# A nanobody against ribose-5-phosphate isomerase

The starting design is a nanobody that rests all three CDR loops, and part of its framework, on ribose-5-phosphate isomerase from a Clostridiales bacterium. All structures and binding effects described here are computed, and none has been measured.

Target sequence: MIILAYDHGAYKMFQKIKKYLSAQGIEYKEFASKEYDALDNFSSFAKSANTEVLKGNIGIYGCRSGLGMSMASNRKKGIRGALCINPRFAQMSRKHNDANVCILPCDYICFCRAKRIINKFLKTEFLGGKYQKRVDELDDIN

Starting nanobody: QVQLQESGGGLVQPGGSLRLSCAASGTESLGIIVGWYRQAPGKERELVASIGFLDFKTYAESVEGRFTISRDNVKNTLYLQMNSLKPEDTAMYYCRDGVRGSWGQGTQVTVSS

Predicted starting complex, target first:
């Protein structure tokens, strides 16, 4: 399934994303405040969502710039979160880096671009080969 | 943690068939993105076939029409049906959970006359 994590800065975007996923028949689980909450904490949502991703799911996370969510998500070993500003970032994050979390900079993209980013992320396969060595080294950094 | 064990490799003549299996064990099921890779001696590991989101299947051009990937989520098992095998299909075949980046130990497929 898809694991969603987002804070108040991405709230409106992720309401549209949930409607899109439901219309496609895609099951999802979300970690966010149930209503808009300007004081919510993206770090706790990322922590909970990371656990679900590591059970064999794909993550789609978001905040205003995506930077905080990117930093928070990547603190967990095994998470390969990619901040994607366009569909080419999504493609390359999958092909070269085996990303398992797509992070959206919700203040800097429209919903139409978010849909294209998500679709490209979900449909692109990891290449392996020389890129496998680079990915394996990520979990050895600390 | 997911642990992967491949089986079903062996020696086969050109034109023959084999069915590879990859059983997942441990406390977790296979992730939603799974695939088969192969590595011939002296070459890099390459994608052979994968099942992505919503069962979207991708095949390497060299195996399309001859190989079929499938999965059984109840048995937590990934399959690769290999038909019309050629000597160039000789390689160590690996199962991968694409979400976790986990690999099996591999199973050898050798196609020789």
């Amino acid at each position: 399934m898809i694991i969603l994590a987002y804070d108040h800065g991405a709230y409106k975007m992720f309401q549209k994303i949930k409607k899109y996923l439901s219309a496609q028949g895609i099951e999802y689980k979300e970690f966010a405040s149930k209503e808009y909450d300007a004081l919510d904490n993206f770090s706790s949502f990322a922590k909970s969502a990371n656990t679900e991703v590591l059970k064999g799911n794909i993550g789609i996370y978001g905040c205003r710039s995506g930077l905080g969510m990117s930093m928070a998500s990547n603190r967990k070993k095994g998470i390969r979160g990619a901040l994607c500003i366009n569909p080419r970032f999504a493609q390359m994050s999958r092909k070269h880096n085996d990303a398992n979390v797509c992070i959206l900079p919700c203040d800097y993209i429209c919903f139409c671009r978010a849909k294209r980013i998500i679709n490209k992320f979900l449909k692109t396969e990891f290449l392996g080969g020389k890129y496998q060595k680079r990915v394996d080294e990520l979990d050895d950094i600390n | 943690q997911v642990q992967l064990q491949e089986s079903g490799g062996g020696l086969v003549q050109p034109g023959g068939s084999l069915r590879l299996s990859c059983a997942a064990s441990g406390t977790e099921s296979l992730g939603i993105i799974v695939g088969w890779y192969r590595q011939a001696p002296g070459k890099e590991r390459e994608l052979v076939a994968s099942i992505g989101f919503l069962d979207f299947k991708t095949y390497a051009e060299s195996v399309e029409g001859r190989f079929t990937i499938s999965r059984d989520n109840v048995k937590n098992t990934l399959y690769l049906q290999m038909n019309s095998l050629k000597p160039e299909d000789t390689a160590m075949y690996y199962c991968r959970d694409g979400v976790r980046g986990s690999w099996g130990q591999g199973t050898q497929v050798t196609v020789s006359s």

Residues are numbered sequentially along each chain, without an antibody numbering scheme. In CDR1, Ile32 and Ile33 lie against target Ile58. In CDR2, Phe53 meets target Ile2, Ile26 and Leu122, and in CDR3, Arg96 forms a salt bridge with target Asp98. Framework Arg45 makes a backbone hydrogen bond with target Gly129.

Each round makes substitutions in the incumbent, the best nanobody so far, and is judged against it.

## CDR2 and CDR3

Round 1 puts arginine in place of both Leu54, which packs against target Ile26, and Gly101, which grazes target Arg80. Computed binding goes up sharply, and this becomes the incumbent. Arg54 hydrogen-bonds to target Gln24, while Arg101 forms a salt bridge with target Asp136 despite the like charge of Arg80 nearby. The pose shifts, moving the nanobody's Ile33 from target Ile58 to Glu125. Long polar side chains probably reach partners the old ones could not, though neither substitution is tested alone.

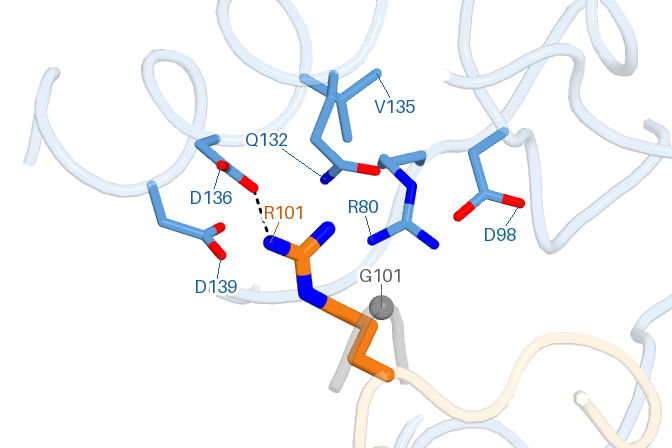
Arginine in place of Gly101 near target Arg80, Asp98 and Asp136, with the old side chain gray, the new one orange and target residues blue. In every panel, a dashed line is a polar contact in that particular model; the text follows the consensus of the predictions, so the two can differ.

Round 2 tries threonine in place of Lys57, which has no steady contact, and lysine in place of Arg100, which rests on target Gly56. The pair is predicted to be advantageous and is kept. Neither position changes partners, leaving the gain without a direct explanation. Elsewhere, Arg101 trades its salt bridge for hydrogen bonds to the backbone of target Val53 and Asn57, and Ile32 settles on target Ile26.

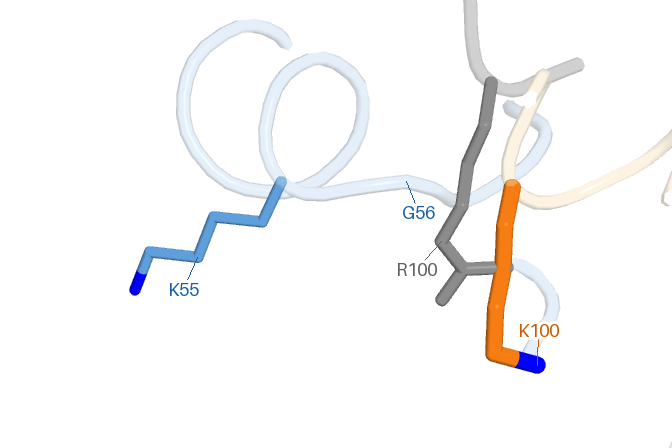
Lysine in place of Arg100, beside target Lys55 and Gly56.

## The face against target residues 122 to 125

Round 3 brings asparagine in place of Ile33, lysine in place of Ser50 and glutamine in place of Phe56. Ile33 touches target Leu122 and Glu125, Ser50 also meets Glu125, and Phe56 lies on target Lys123. The set is predicted to be severely damaging, and no reliable pose emerges. Lost hydrophobic packing or crowding by the lysine could be responsible.

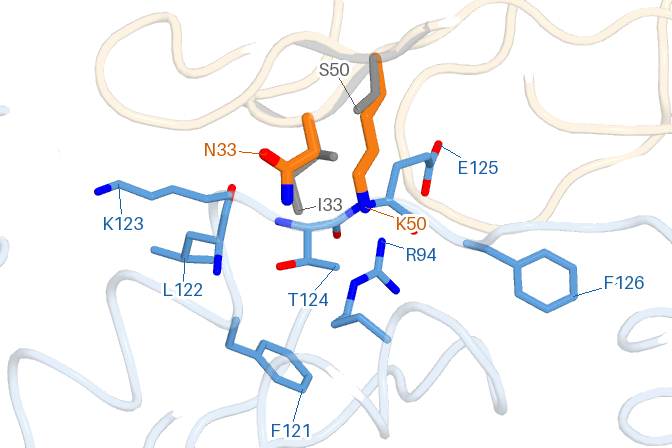
Asparagine 33 and lysine 50, overlaid on the earlier pose near target Leu122 and Glu125.

Round 4 places serine at Gly31, which has no steady contact, methionine at Val34, which brushes target Glu125, and tyrosine at Phe56, against target Lys123. Computed binding goes up, and all three carry forward. Tyrosine keeps an aromatic ring on the lysine, but no position gains a partner, so the contacts do not explain the improvement.

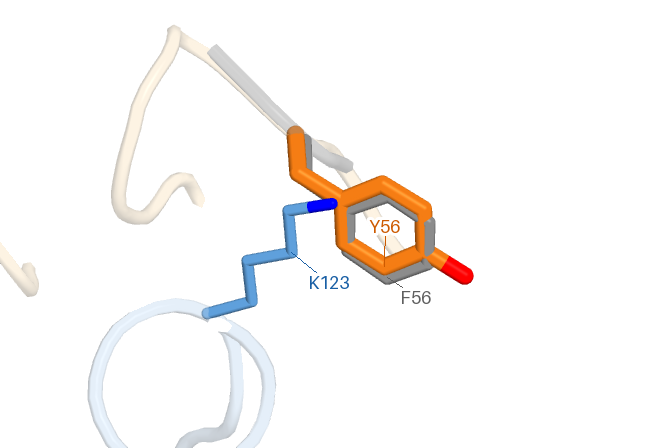
Tyrosine in place of Phe56, beside target Lys123.

Round 5 has glutamate in place of Ile33, against target Leu122 and Glu125, and leucine in place of Arg54, which now hydrogen-bonds to target Tyr20 and Gln24. Computed binding goes down steeply, with no dependable placement. Glutamate would bring a like charge toward Glu125, and leucine cannot make the arginine's hydrogen bonds; either may matter.

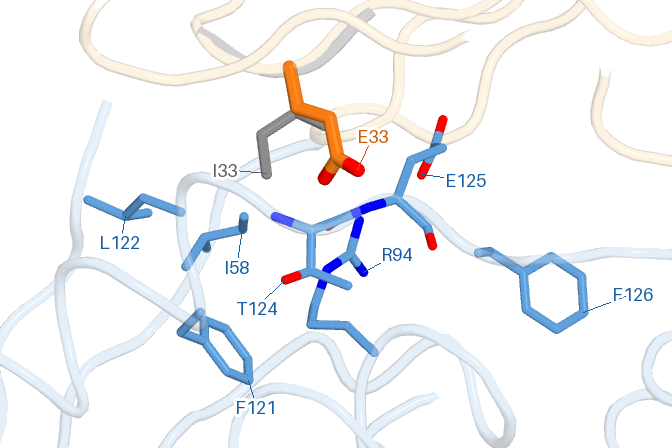
Glutamate 33, overlaid on the earlier pose near target Leu122 and Glu125.

## The CDR2 and CDR3 side chains together

Round 6 restores leucine in place of Arg54, phenylalanine in place of Tyr56 and glycine in place of Arg101. The outgoing residues engage target Tyr20 and Gln24, Lys123, and the Val53 and Asn57 backbone, respectively. The reversion is predicted to be strongly damaging. Phe56 still covers target Lys123, but Leu54 returns to target Ile26 and Gly101 only skims target Arg80. As the pose shifts, Ile33 loses its packing, suggesting that one or both arginines hold the orientation.

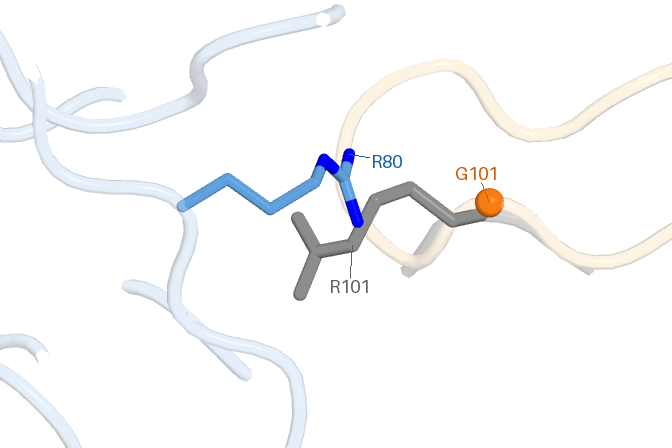
Glycine in place of Arg101 near target Arg80, with the old binder overlaid on the new pose.

Round 7 uses arginine in place of Gly52, which grazes target Leu122 and Lys123, and arginine in place of Lys100, on target Gly56. Glycine again removes Arg101 and its backbone hydrogen bonds. Computed binding goes far down. Arg52 bonds to the backbone of target Lys123, and Arg100 to that of target Leu54 and Lys55, yet the nanobody shifts much as in round 6. Both variants lack Arg101, which points to it as an anchor.

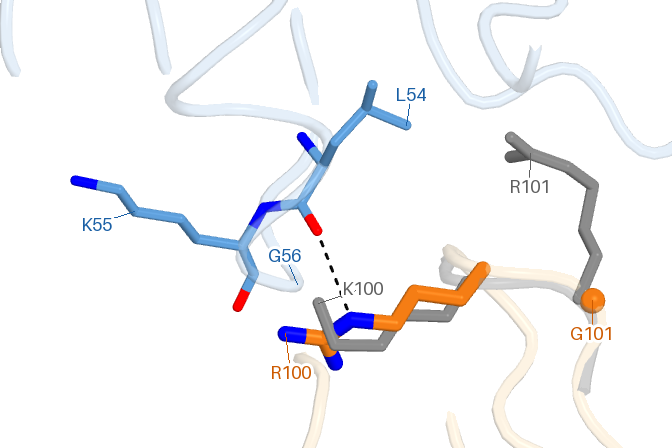
Glycine 101 and arginine 100 near target Leu54, Lys55 and Gly56, with the old binder overlaid on the new pose.

## The surroundings of target Glu125

Round 8 introduces aspartate in place of Gly52, near target Leu122 and Lys123, and tryptophan in place of Tyr56, on Lys123. Asparagine replaces Gly98, which lightly touches target Arg94 and Glu125. The prediction is heavily damaging, with the complex left uncertain. All three add bulk, so crowding is plausible.

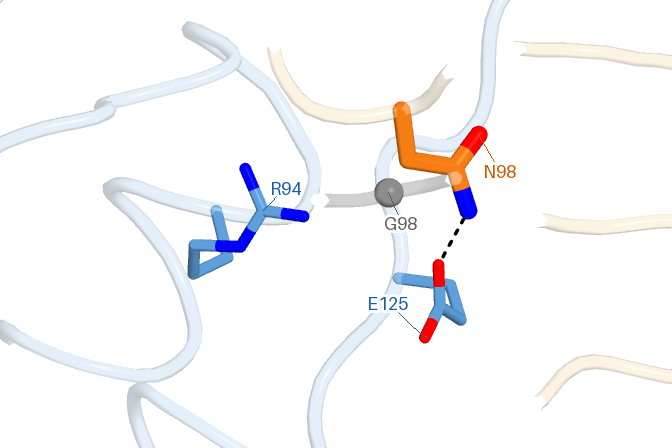
Asparagine in place of Gly98, near target Arg94 and Glu125.

In round 9, aspartate stands in place of Gly35, at the fringe of target Glu125, and lysine in place of Arg96, which forms salt bridges with target Asp98 and Glu125. Computed binding drops a long way, and no trustworthy pose is found. The aspartate may repel Glu125, and lysine may span two carboxylates less well than arginine's broad guanidinium group.

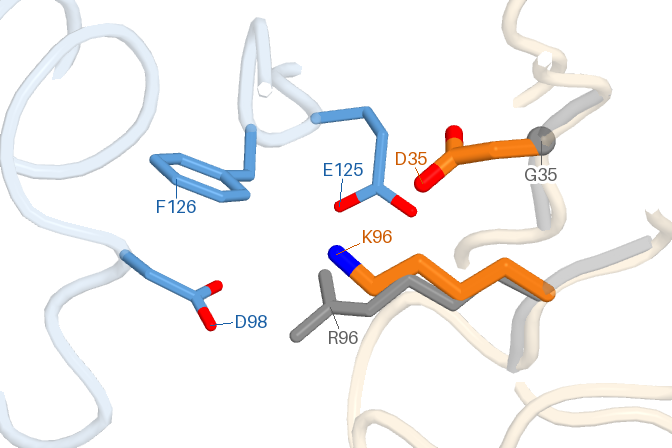
Lysine 96 and aspartate 35, overlaid on the earlier pose near target Asp98 and Glu125.

Round 10 sets glycine in place of Ser50, proline in place of Gly52 and isoleucine in place of Arg54. Ser50 rests on target Glu125, Gly52 skims target Leu122 and Lys123, and Arg54 bonds to target Tyr20 and Gln24. These are predicted to be very damaging. Pro52 packs along target residues 122 to 125, but Gly50 barely reaches Glu125 and Ile54 finds no steady partner. In the shifted pose Ile33 slides back to target Ile58, so the proline's contacts apparently cannot make up the losses.

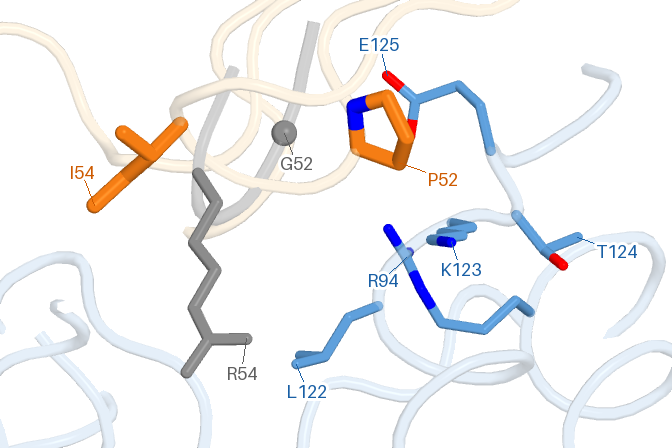
Proline 52 and isoleucine 54, with target Arg94 and residues 122 to 125 and the old binder overlaid on the new pose.

## The nonpolar contacts and their neighbors

Round 11 combines aspartate in place of Gly35, beside target Glu125, with glutamine in place of Phe53. That ring packs among target Gln24, Ile26, Asn119, Leu122 and Lys123, and its backbone bonds to Leu122. Computed binding goes down greatly, without a credible pose. Glutamine probably fills this site poorly, although the aspartate, shared with round 9, might alone account for the result.

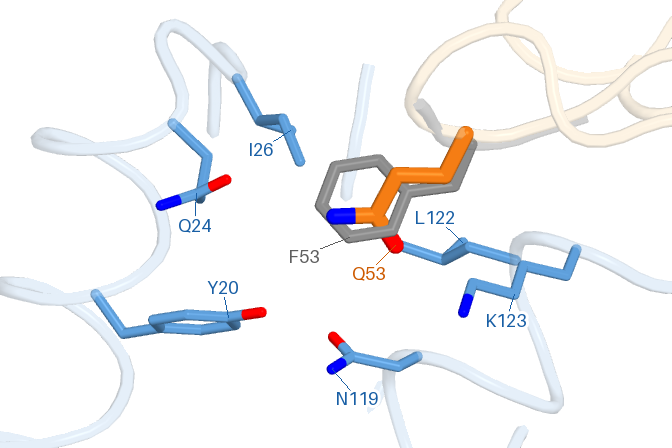
Glutamine 53, overlaid on the earlier pose among target Gln24, Ile26 and Leu122.

Round 12 puts arginine in place of Ile33, on target Leu122 and Glu125, and histidine in place of both Val99, on target Asn57 and Ile58, and Lys100, on target Gly56. The combination is predicted to be highly damaging. All three hydrogen-bond to the target's backbone, but Arg33 sits near the like charge of target Arg94. The pose moves, and framework Tyr37 loses its hydrogen bond to target Glu125. The new bonds seem to come at the expense of a better overall fit.

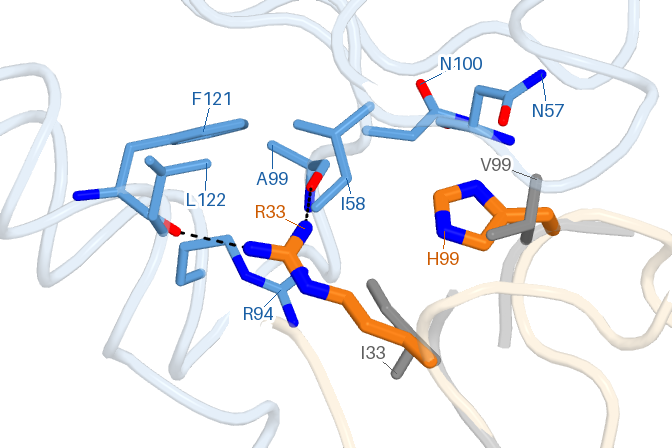
Arginine 33 and histidine 99 near target Asn57, Ile58 and Arg94, with the old binder overlaid on the new pose.

Round 13 tests arginine in place of Ser50, against target Glu125, and tyrosine in place of Phe53, in the site by target Ile26 and Leu122. Computed binding falls steeply, and the placement is unresolved. Arginine's charge suits glutamate, but it may be too large here; the tyrosine hydroxyl could also fit badly.

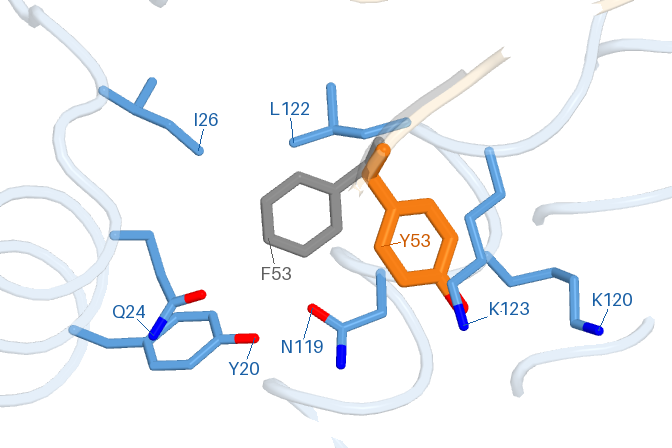
Tyrosine 53, overlaid on the earlier pose among target Ile26, Asn119 and Leu122.

Round 14 offers proline in place of Ile33 and leucine in place of Phe53, both of which pack on target Leu122. The change is predicted to be severely damaging and gives no convincing pose. Hydrophobicity alone appears insufficient: proline restricts the backbone, and leucine covers less surface than a phenyl ring.

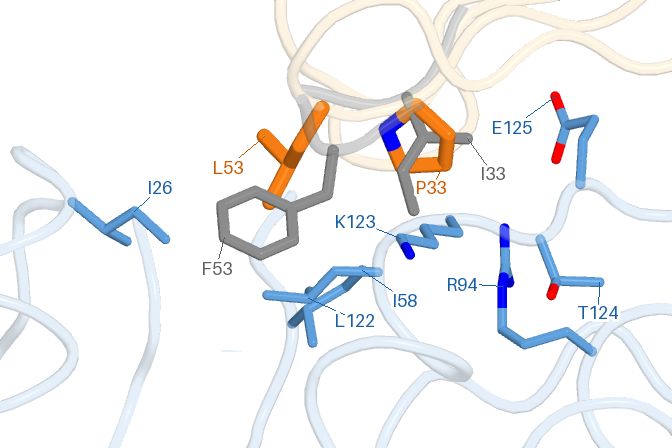
Leucine 53 and proline 33, overlaid on the earlier pose near target Ile26, Leu122 and Glu125.

## Contacts around target Lys123 and Asn57

Round 15 has asparagine in place of Gly52, near target Leu122 and Lys123, and serine in place of Lys100, on target Gly56. Computed binding goes down, though not drastically. Asn52 packs on target Lys123 and Ser100 keeps the Gly56 contact. However, Ile33 loses target Leu122 and Tyr37 loses its bond to target Glu125, perhaps because a side chain at position 52 nudges its neighbors.

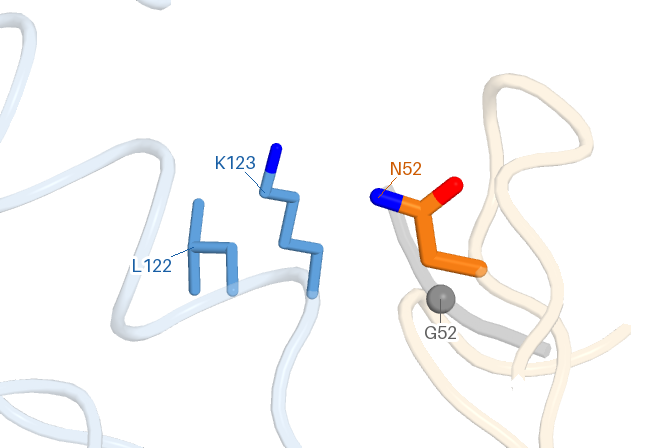
Asparagine in place of Gly52, beside target Leu122 and Lys123.

Round 16 pairs arginine in place of Ser50, on target Glu125, with leucine in place of Tyr56, on target Lys123. A large loss of binding is predicted, with no secure pose. Every variant with a long basic residue at position 50 behaves this way, suggesting limited room, though the missing aromatic ring may contribute.

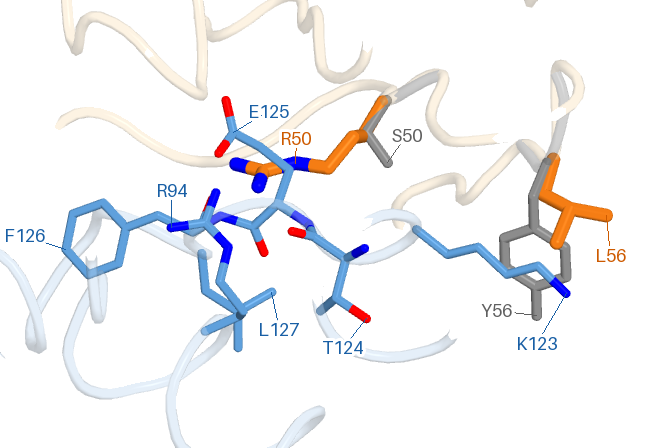
Arginine 50 and leucine 56, overlaid on the earlier pose near target Lys123 and Glu125.

Round 17 brings lysine in place of Arg54, isoleucine in place of Val99 and phenylalanine in place of Arg101. The two arginines donate hydrogen bonds to target Tyr20, Gln24, Val53 and Asn57, while the valine packs on target Asn57 and Ile58. Computed binding goes down sharply. Ile99 keeps the valine's partners, but Lys54 merely brushes target Gln24, and Phe101 packs on target Asp98 and Asn100 without hydrogen bonds. Losing those bonds is the likely cost, and positive charge alone seems not to preserve them at position 54.

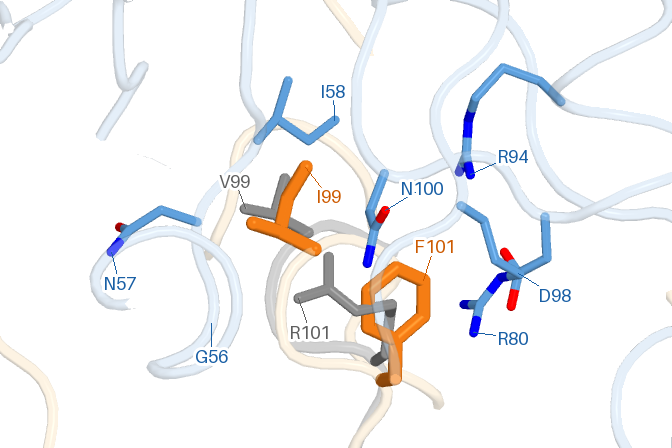
Phenylalanine 101 and isoleucine 99, near target Asn57, Ile58, Asp98 and Asn100.

Round 18 tries leucine in place of Gly52, close to target Leu122 and Lys123, and proline in place of Val99, against target Asn57 and Ile58. This is predicted to be strongly damaging, and no reliable complex results. Leucine may crowd CDR2, or proline may distort CDR3.

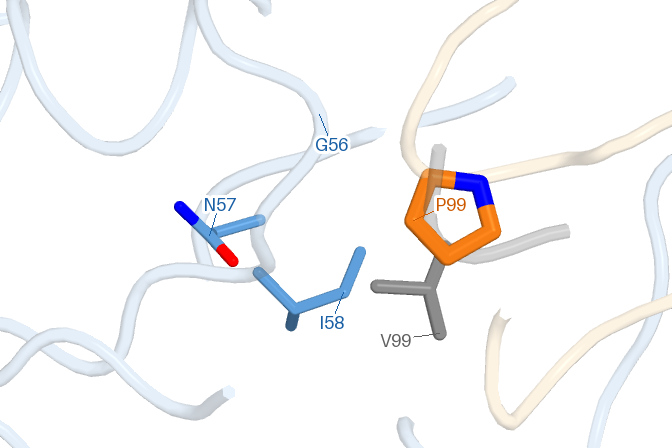
Proline in place of Val99, near target Gly56, Asn57 and Ile58.

## The whole interface

The best design is the incumbent from round 4, carrying Ser31, Met34, Arg54, Tyr56, Thr57, Lys100 and Arg101. Its predicted binding is far better than the start's, and its interface is modelled with confidence.

Best design: QVQLQESGGGLVQPGGSLRLSCAASGTESLSIIMGWYRQAPGKERELVASIGFRDYTTYAESVEGRFTISRDNVKNTLYLQMNSLKPEDTAMYYCRDGVKRSWGQGTQVTVSS

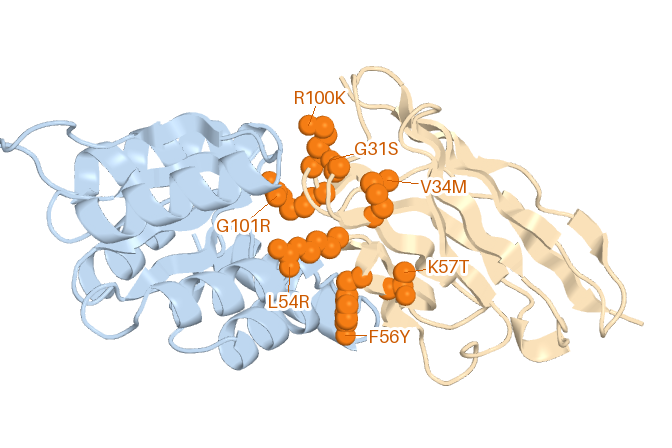
The final complex, with the target pale blue, the binder pale orange and side chains that differ from the start as orange spheres.

The predictions favor a nanobody that grips target residues 122 to 129. Phe53 supplies a phenyl ring between target Ile26 and Leu122, Ile33 a branched hydrophobic side chain against Leu122 and Glu125, and Tyr56 an aromatic ring on Lys123. Tyr37 and Arg96 give target Glu125 a hydrogen bond and a salt bridge, with Arg96 also pairing with target Asp98. Framework Arg45 and Leu47 add backbone bonds to target Gly129 and Leu127.

Arginine is favored at position 54, reaching target Tyr20 and Gln24, and at position 101, reaching the target backbone at Val53 and Asn57. Nearby, Val99 provides compact packing on target Ile58.

The predictions favor keeping Ser50 and the glycines at 35, 52 and 98 small. They argue against acidic residues near target Glu125, polar residues or proline at position 33, and extra contacts that displace the established packing. Because substitutions always come in groups, these preferences are inferred from recurring patterns rather than isolated effects.